The target was human ferredoxin-fold anticodon-binding domain-containing protein 1 (FDXACB1).

Target sequence: LYPPCYVHDVSFWIDQKKGFDELEFHTVARAVSQDTIISIQFLSRFQHPKTQQVSLCYRLTYQTCDKALTQQQVASMQSQFRKEIQQHLYVIPR

Starting antibody Fv, with heavy chain (HC) and light chain (LC) each numbered sequentially: VH: QVQLVQSGAEVKKPGATVKISCKVSGYTFTDYYMHWVQQAPGKGLEWMGRVDPEDGETKYDPKFQGRVTITADTSTDTAYMELSSLRSEDTAVYYCARDYYGDISYWRYFDYWGQGTLVTVSS VL: DIVMTQSPDSLAVSLGERATINCKSSQSVLYSSDNKNYLAWYQQKPGQPPKLLIYWASTRESGVPDRFSGSGSGTDFTLTISSLQAEDVAVYYCQQYFSTPTFGQGTKLEQL

Backbone model:
């Protein structure tokens, strides 16, 4: 039996003057999920053609070796992660 | 033409405080972070901290945390760096430097520098 | 903290000859999200502030002569002066801006 694996994408607008701290993004992900996020993959960068705002999209993979995760536990972690990056990284989740 | 003009050299005794100014011209002061960099004799360049002049947000290197205060005055387009509890090893040239921001980077390189301010700490 | 190590600490080069300065970072300064190396090079002459030469490892700042070039990726970077001029005698610093900025210890370039 394979442990269940949950995949959630997060995308957000950045503040281009303040910049995006990718190292802190990884730190927040590990802290909120207690290291349950095992993979953080950059997917895309999008610049809005009219406003010039930039958004980034990352794919998060949740999995553990030693306990079963539920969809609700992962959804809760994902929701908290979205709140934490907004508070700490000058981003606005999409 | 971007210019960063710093206040003049200072001689201080141990335990004193120094406050160095950096007046900018040739660009919109609030559009860019202002950084401060120390260069001690026989040592290279060391980043001290930065301020966002628009909102006053600061970030400091742990080496200087607690002794350095970096501020910006948008009414005069002037940044300041204050270093307290001075020691002989604080004898150095201090530079203000503007970063360049572009796409997504959080940390940046420094495209314009002030002329430097020598601070000598001696008993 | 990312430690930046330059080599050599000093070198002497005849006018018109090539000078090569190396910079090594303790960890990669290449960002996956924009595929750029967050590395800059500065020239500093006595009594003057540093002057930006190169950013993103290989992009020359406006007004910097073509004889200056930067190369490398990840952890290993090189500044090359293809034909040394007398005014190129200076100390050269690399700087990473992948994280909290740190500088190399400097390389003193002298005329042989």
């Amino acid at each position: 039996l394979y442990p269940p694996c949950y995949v959630h994408d997060v995308s957000f607008w950045i503040d281009q003057k303040k910049g995006f701290d990718e190292l802190e993004f990884h730190t927040v992900a590990r802290a909120v999920s207690q290291d349950t996020i095992i993979s953080i993959q950059f997917l895309s960068r999008f610049q809005h053609p009219k406003t010039q705002q930039v958004s980034l999209c990352y794919r998060l993979t949740y999995q553990t070796c030693d306990k079963a995760l539920t969809q609700q536990q992962v959804a809760s972690m994902q929701s908290q992660f979205r709140k934490e990056i907004q508070q700490h990284l000058y981003v606005i989740p999409r | 033409q971007v210019q960063l003009v710093q206040s003049g050299a200072e001689v201080k005794k141990p335990g004193a405080t120094v406050k160095i100014s950096c007046k900018v011209s040739g660009y919109t002061f609030t559009d860019y972070y202002m950084h401060w960099v120390q260069q001690a004799p026989g040592k290279g360049l060391e980043w001290m901290g930065r301020v966002d002049p628009e909102d006053g947000e600061t970030k400091y290197d742990p080496k200087f945390q607690g002794r350095v205060t970096i501020t910006a005055d948008t009414s005069t387009d002037t940044a300041y760096m204050e270093l307290s509890s001075l020691r002989s090893e604080d004898t150095a040239v201090y530079y203000c430097a503007r970063d360049y921001y572009g796409d997504i980077s959080y940390w940046r390189y420094f495209d314009y520098w002030g002329q430097g301010t020598l601070v000598t700490v001696s008993s | 903290d990312i430690v930046m190590t330059q080599s050599p600490d000093s070198l002497a080069v005849s006018l018109g000859e090539r000078a090569t300065i190396n910079c090594k970072s303790s960890q990669s300064v290449l960002y996956s999200s924009d595929n750029k190396n967050y590395l800059a090079w500065y020239q500093q002459k006595p009594g003057q502030p540093p002057k930006l030469l190169i950013y993103w490892a290989s992009t020359r700042e406006s007004g910097v002569p073509d004889r200056f070039s930067g190369s490398g990726s990840g952890t290993d970077f090189t500044l090359t002066i293809s034909s040394l001029q007398a005014e190129d005698v200076a100390v050269y610093y690399c700087q990473q801006y992948f994280s909290t900025p740190t500088f190399g210890q400097g390389t003193k370039l002298e005329q042989l």

Nothing here rests on measurement; every structure and every effect on binding was predicted.

The first variant changed LC serine 33 to valine and LC phenylalanine 98 to tyrosine, and was predicted to be binding-neutral. The valine lay against target Phe42 much as the serine had. The tyrosine gave up the phenylalanine's contact with target Leu23 and only grazed target Glu22. The starting design remained the incumbent.

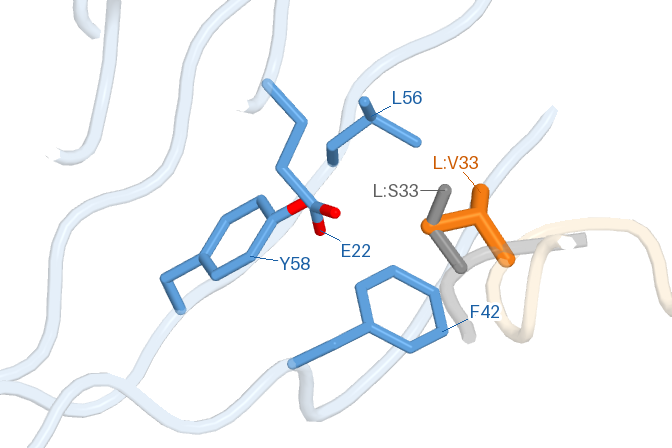
LC serine 33 to valine near target Glu22, Phe42, Leu56 and Tyr58, with the old side chain gray, the new one orange and target residues blue. These views use one predicted model apiece and draw its polar contacts as dashes; some don't hold up in repeat predictions, and the text doesn't count them.

Mutating LC asparagine 35 to aspartate and LC phenylalanine 98 to tyrosine appeared slightly detrimental to modelled binding. Here the tyrosine kept the ring's contact with target Leu23, and LC Ser32 gained a hydrogen bond to target Glu22. Neither residue at LC 35 touched the target consistently, so the contacts did not explain the small loss.

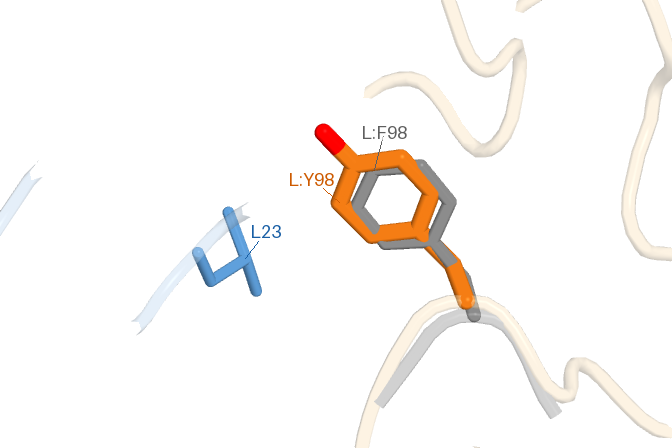
LC phenylalanine 98 to tyrosine beside target Leu23.

Changing LC phenylalanine 98 to tyrosine and LC threonine 100 to histidine seemed to leave predicted affinity where it was. The aromatic ring still covered target Leu23, and LC 100 had no stable partner before or after. HC Tyr106 and LC Tyr31 gained hydrogen bonds to the backbone of target Phe20, but these brought no net advantage, and the variant was set aside.

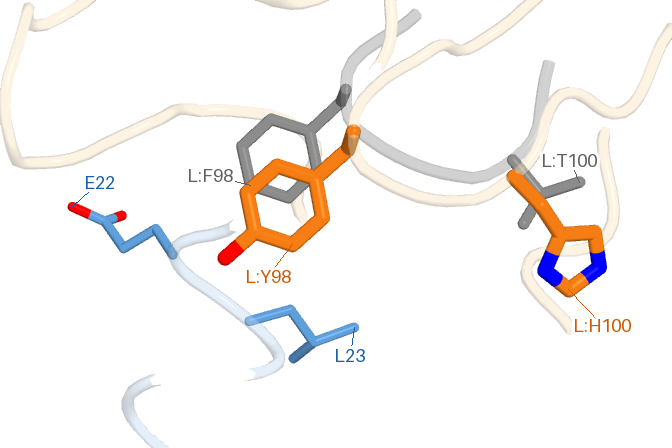
LC phenylalanine 98 to tyrosine and LC threonine 100 to histidine, with target Glu22 and Leu23.

The change of HC glutamate 57 to methionine with HC serine 105 to glutamine was neutral for computed binding. The glutamate had formed a salt bridge with target Lys18 and a hydrogen bond to target Tyr90; methionine, being nonpolar, kept only the packing against Tyr90. The glutamine skimmed target Gly19 and Phe20 as the serine had. Why the lost polar contacts cost so little was unclear. Neither mutation was kept.

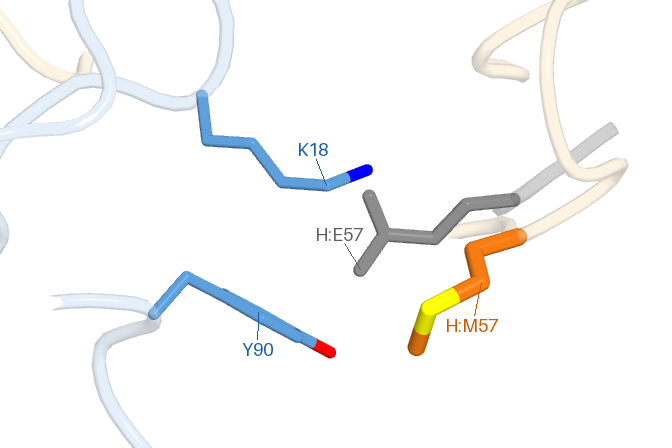
HC glutamate 57 to methionine beside target Lys18 and Tyr90.

With LC serine 32 to histidine and LC phenylalanine 98 to tyrosine, the modelled interaction gained a little strength over the incumbent. The serine had merely brushed target Glu22 and Phe42, whereas the histidine's backbone hydrogen-bonded to Glu22. The tyrosine stayed on target Leu23, and HC Tyr106 added a main-chain bond with target Phe20. Since the tyrosine had brought no gain in earlier pairings, histidine was the likelier contributor, though it was not isolated here. This variant became the incumbent.

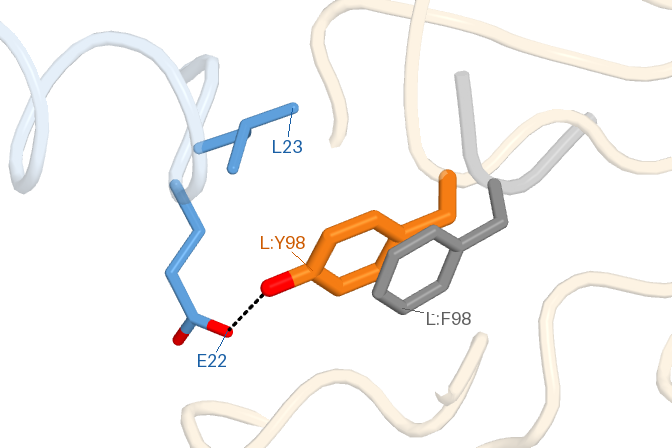
LC phenylalanine 98 to tyrosine near target Glu22 and Leu23.

Returning LC histidine 32 to serine while mutating LC proline 101 to tryptophan was a predicted loss for binding. LC 32 lost its backbone hydrogen bond to target Glu22, and neighbouring LC Tyr31 lost its bond to the backbone of target Phe20. The tryptophan, like the proline, made no lasting target contact, though its bulk might have disturbed the loop. Either mutation could have been responsible.

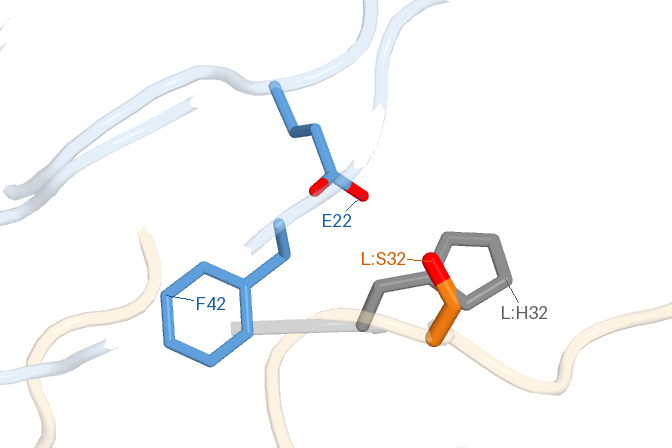
LC histidine 32 to serine beside target Glu22 and Phe42.

Mutating LC histidine 32 to serine and LC serine 33 to proline appeared strongly beneficial to predicted binding. Proline, which has no amide hydrogen, gave up the backbone bond from LC 33 to target Glu22 but still rested against target Phe42 and Leu56. LC Ser32 now held Glu22 through both backbone and side chain and also leaned on Phe42, while LC Ser99 reached target Leu23. The proline ring probably suited this hydrophobic patch and fixed the loop in a shape that presented its neighbour well. Both mutations were carried forward.

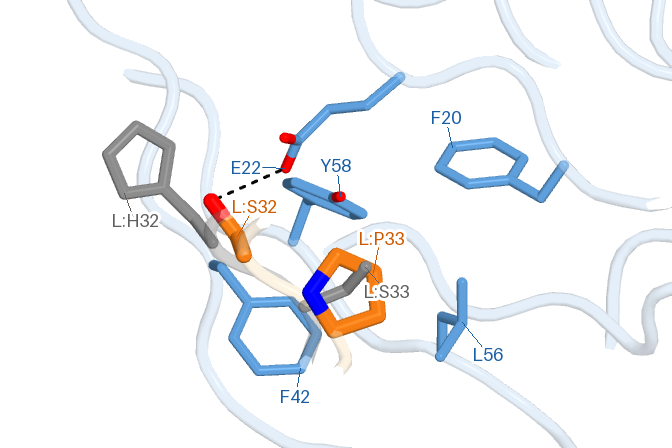
LC serine 33 to proline and LC histidine 32 to serine, with target Phe20, Glu22, Phe42, Leu56 and Tyr58.

Changing LC leucine 30 to phenylalanine and LC proline 33 to serine seemed to leave computed affinity much lower. The serine retained target Phe42 but let go of target Leu56, and the phenylalanine lost even the leucine's glancing contact with target Glu22. The disturbance extended to the heavy chain, where HC Ile104 left target Arg45 and HC Tyr106 lost its main-chain bond with target Phe20.

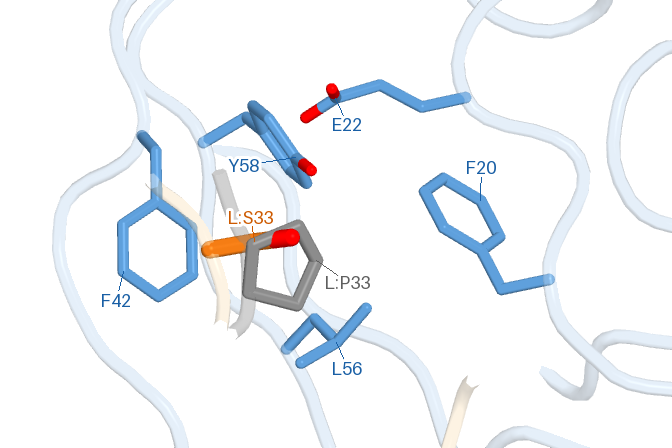
LC proline 33 to serine among target Phe20, Glu22, Phe42, Leu56 and Tyr58.

The change of LC proline 33 to serine with LC tyrosine 98 to tryptophan hurt modelled binding badly. LC 33 again lost target Leu56. Tryptophan still covered target Leu23, but did not reproduce the tyrosine's hydrogen bond and packing with target Glu22, an acid well suited to a phenolic hydroxyl. Its share of the loss could not be separated from the serine's.

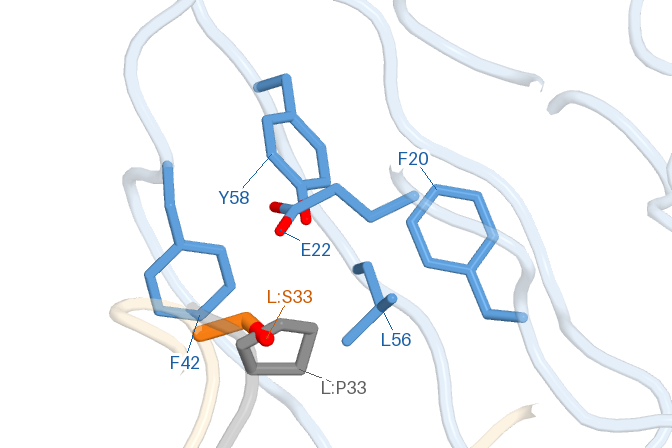
LC proline 33 to serine, with target Phe42, Leu56 and their neighbours.

With LC proline 33 to serine and LC threonine 100 to tyrosine, the predicted interaction lost a great deal of strength against the incumbent. Neither side chain at LC 100 engaged the target steadily. The serine touched only target Phe42, and HC Ile104 and HC Tyr106 shed the same contacts as before, suggesting that the light-chain loop helped to seat CDR-H3.

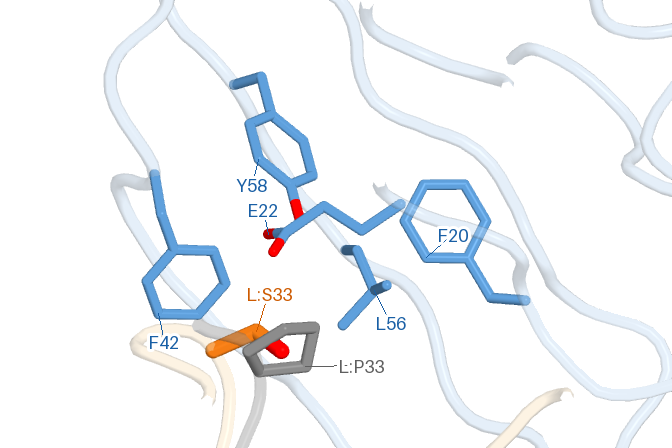
LC proline 33 to serine facing target Phe20, Phe42 and Leu56.

Mutating LC proline 33 to serine and LC threonine 59 to glutamate was a large loss for computed binding. LC 59 had no regular target contact in either form. LC 33 parted from target Leu56, LC Ser32 left target Phe42, and LC Tyr98 lost its hydrogen bond to target Glu22. Four variants with different second mutations had now fallen heavily, which pointed to removal of the proline as the common cause. The incumbent kept it.

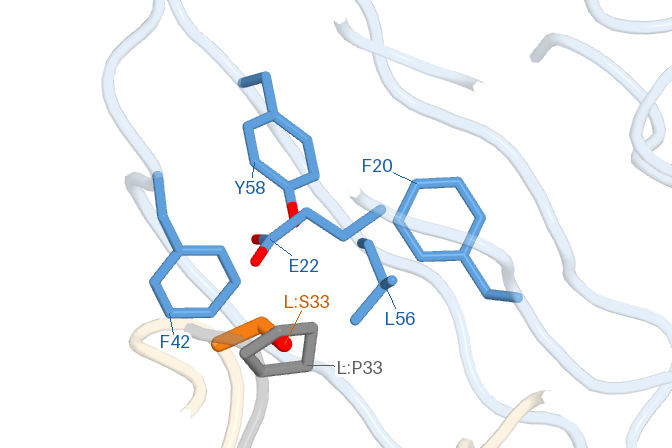
LC proline 33 to serine near target Glu22, Phe42 and Leu56.

The next variant combined HC threonine 30 to aspartate, HC glycine 102 to proline, LC aspartate 34 to glutamate, LC tryptophan 56 to tyrosine and LC serine 99 to alanine, and appeared beneficial to predicted binding. Aspartate at LC 34 had scarcely reached target Arg45, whereas glutamate, one methylene longer, formed a salt bridge with it. HC Asp30 preserved the backbone bond to target Lys17, LC Ala99 stayed against target Leu23, and LC Pro33 picked up target Phe20. HC 102 and LC 56 made no persistent contact before or after. The salt bridge was a plausible source of the gain, as was a stiffer CDR-H3, but no single mutation could be credited. All five entered the incumbent.

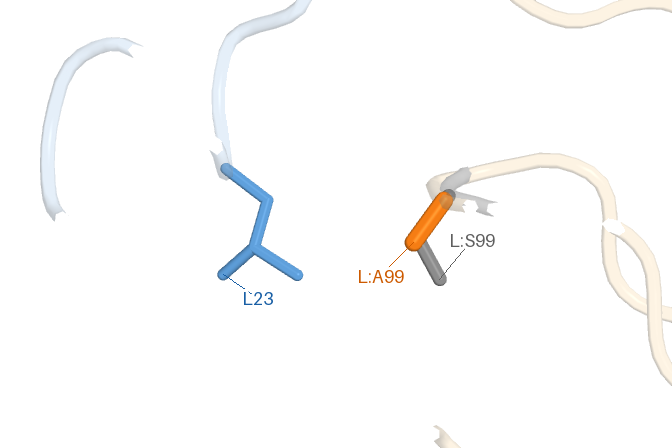
LC serine 99 to alanine beside target Leu23.

Changing LC serine 32 to lysine seemed to leave modelled affinity lower. The lysine lay along target Phe42 but made neither the backbone nor the side-chain hydrogen bond to target Glu22, and HC Tyr106 lost its main-chain bond with target Phe20. Despite the opposite charges, no salt bridge formed, so hydrogen-bond geometry apparently mattered more here than charge.

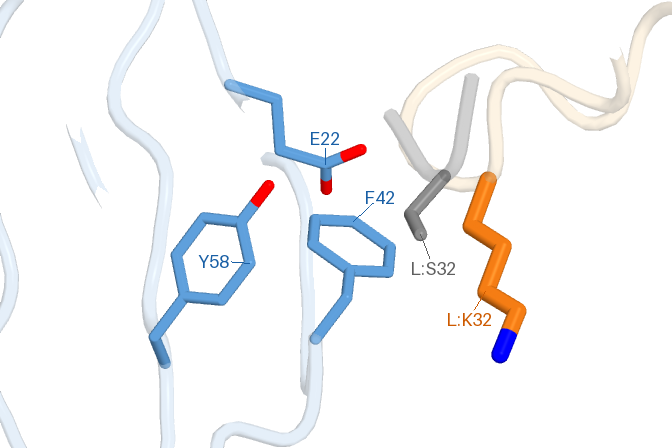
LC serine 32 to lysine near target Glu22, Phe42 and Tyr58.

The change of LC threonine 100 to histidine, made alone, was neutral for predicted binding. Neither residue settled against the target, and the shifts elsewhere were minor: HC Glu54 added packing with target Lys17, while LC Ala99 eased off target Leu23. The threonine stayed.

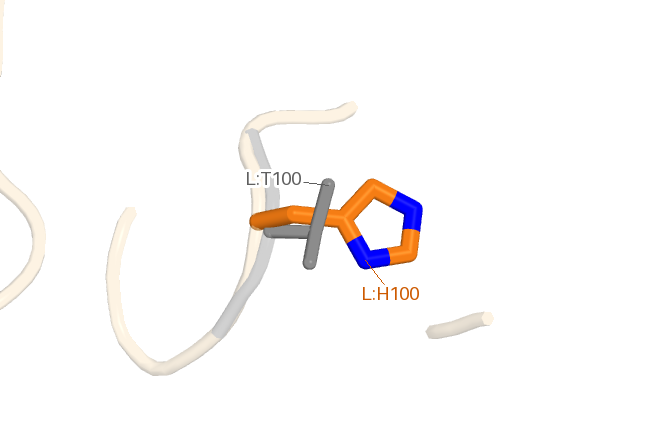
LC threonine 100 to histidine, with no target residue close enough to be drawn.

With LC serine 32 to histidine, the computed interaction gained slightly in strength over the incumbent. Histidine preserved the serine's backbone and side-chain hydrogen bonds to target Glu22 and its contact with target Phe42, and added packing against Glu22. The imidazole presumably offered more surface than a hydroxyl while still placing a hydrogen-bonding group where lysine had not. The mutation was adopted.

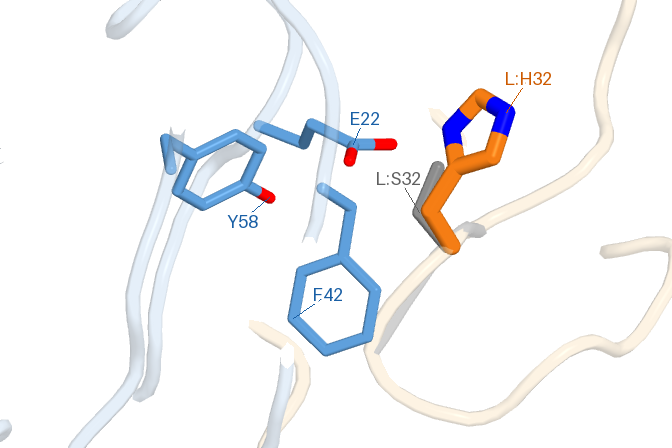
LC serine 32 to histidine near target Glu22, Phe42 and Tyr58.

Mutating LC histidine 32 to serine, LC proline 33 to valine and LC glutamate 34 to aspartate was a severe loss for predicted binding. The original residues had together engaged target Phe20, Glu22, Phe42, Arg45 and Leu56. The variant could not be placed reliably on the target, so its contacts could not be interpreted. Valine had earlier done no better than serine at LC 33, which fitted a need for proline's ring beyond simple hydrophobicity, but the three effects were not separable.

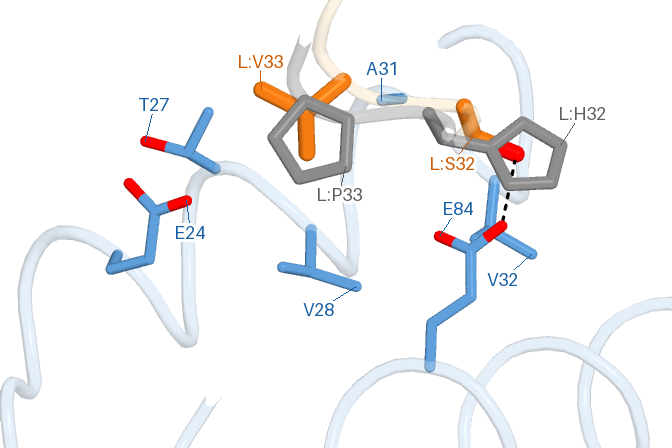
LC proline 33 to valine and LC histidine 32 to serine, with the old binder laid onto the new pose near target Glu24, Thr27, Val28, Ala31, Val32 and Glu84.

Changing LC alanine 99 to glycine appeared detrimental to modelled binding. Both residues only grazed target Leu23, so local contacts explained little. Farther off, HC Ile104 lost target Ile14 and Leu56 and its main-chain bond with target Phe20, and met target Gln16 instead. A new salt bridge from HC Lys59 to target Asp21 did not make up the difference. Glycine, more flexible than alanine or serine, may have loosened CDR-L3 and let CDR-H3 shift.

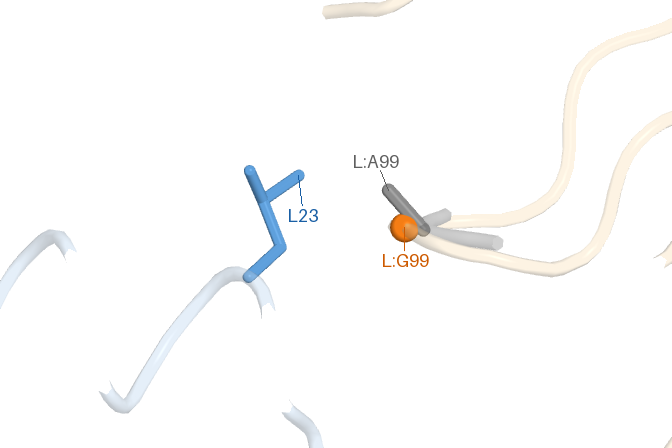
LC alanine 99 to glycine beside target Leu23.

Pairing LC glutamate 34 to aspartate with LC alanine 99 to glycine seemed to leave predicted affinity lower. The shorter acid lost the salt bridge to target Arg45, consistent with a need for reach. The glycine remained at the fringe of target Leu23, and HC Ile104 again lost its hold on target Ile14, Phe20 and Leu56. Since glycine alone had been unfavorable, the aspartate's own cost was uncertain. Neither was kept.

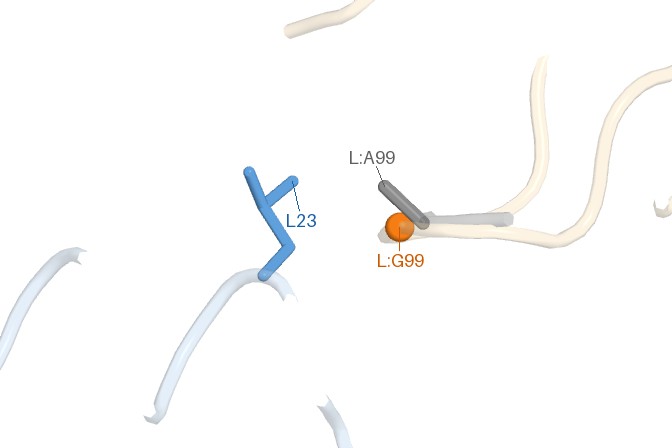
LC alanine 99 to glycine, shown with target Leu23.

The best design overall was the incumbent formed by the lone mutation of LC serine 32 to histidine. It differed from the start by HC Asp30 and Pro102 and by LC His32, Pro33, Glu34, Tyr56, Tyr98 and Ala99. It was predicted to bind far better than the starting design, through a confidently modelled interface.

Final sequence: VH: QVQLVQSGAEVKKPGATVKISCKVSGYTFDDYYMHWVQQAPGKGLEWMGRVDPEDGETKYDPKFQGRVTITADTSTDTAYMELSSLRSEDTAVYYCARDYYPDISYWRYFDYWGQGTLVTVSS VL: DIVMTQSPDSLAVSLGERATINCKSSQSVLYHPENKNYLAWYQQKPGQPPKLLIYYASTRESGVPDRFSGSGSGTDFTLTISSLQAEDVAVYYCQQYYATPTFGQGTKLEQL

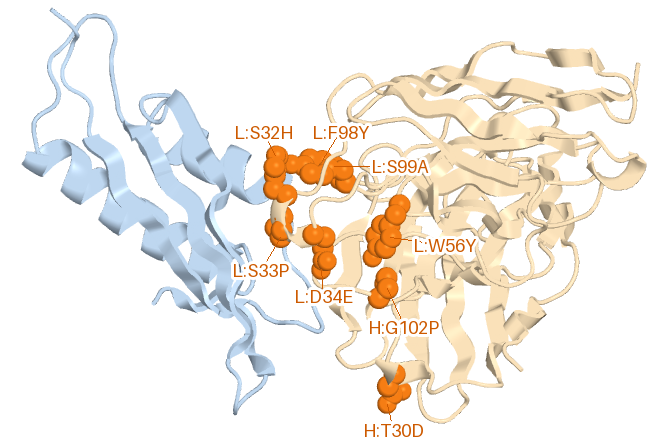
The whole final complex, with the target pale blue, the binder pale orange and side chains that differ from the start as orange spheres.

Against this target, the predictions favored acidic residues at HC 52, 54, 55 and 57 around target Lys17 and Lys18, although methionine was tolerated at HC 57. At the centre, the preferred pose set hydrophobic HC Ile104 against target Ile14, Arg45 and Leu56, and aromatic HC Tyr106 across target Gly19 to Asp21 and Tyr90, with both pairing to the backbone of target Phe20. HC Trp107 and Arg108 added hydrogen bonds to target Asp21 and the backbone of target Lys17, respectively.

The clearest predicted preference was for proline at LC 33, on the hydrophobic patch of target Phe20, Phe42 and Leu56. Around it, the models favored histidine, or nearly as well serine, at LC 32 for hydrogen bonding to target Glu22, supported by tyrosines at LC 31 and 98, and an acid at LC 34 long enough to reach target Arg45. They argued against replacing that proline, placing lysine at LC 32 or putting glycine at LC 99, and showed nothing to gain from a larger side chain at LC 100.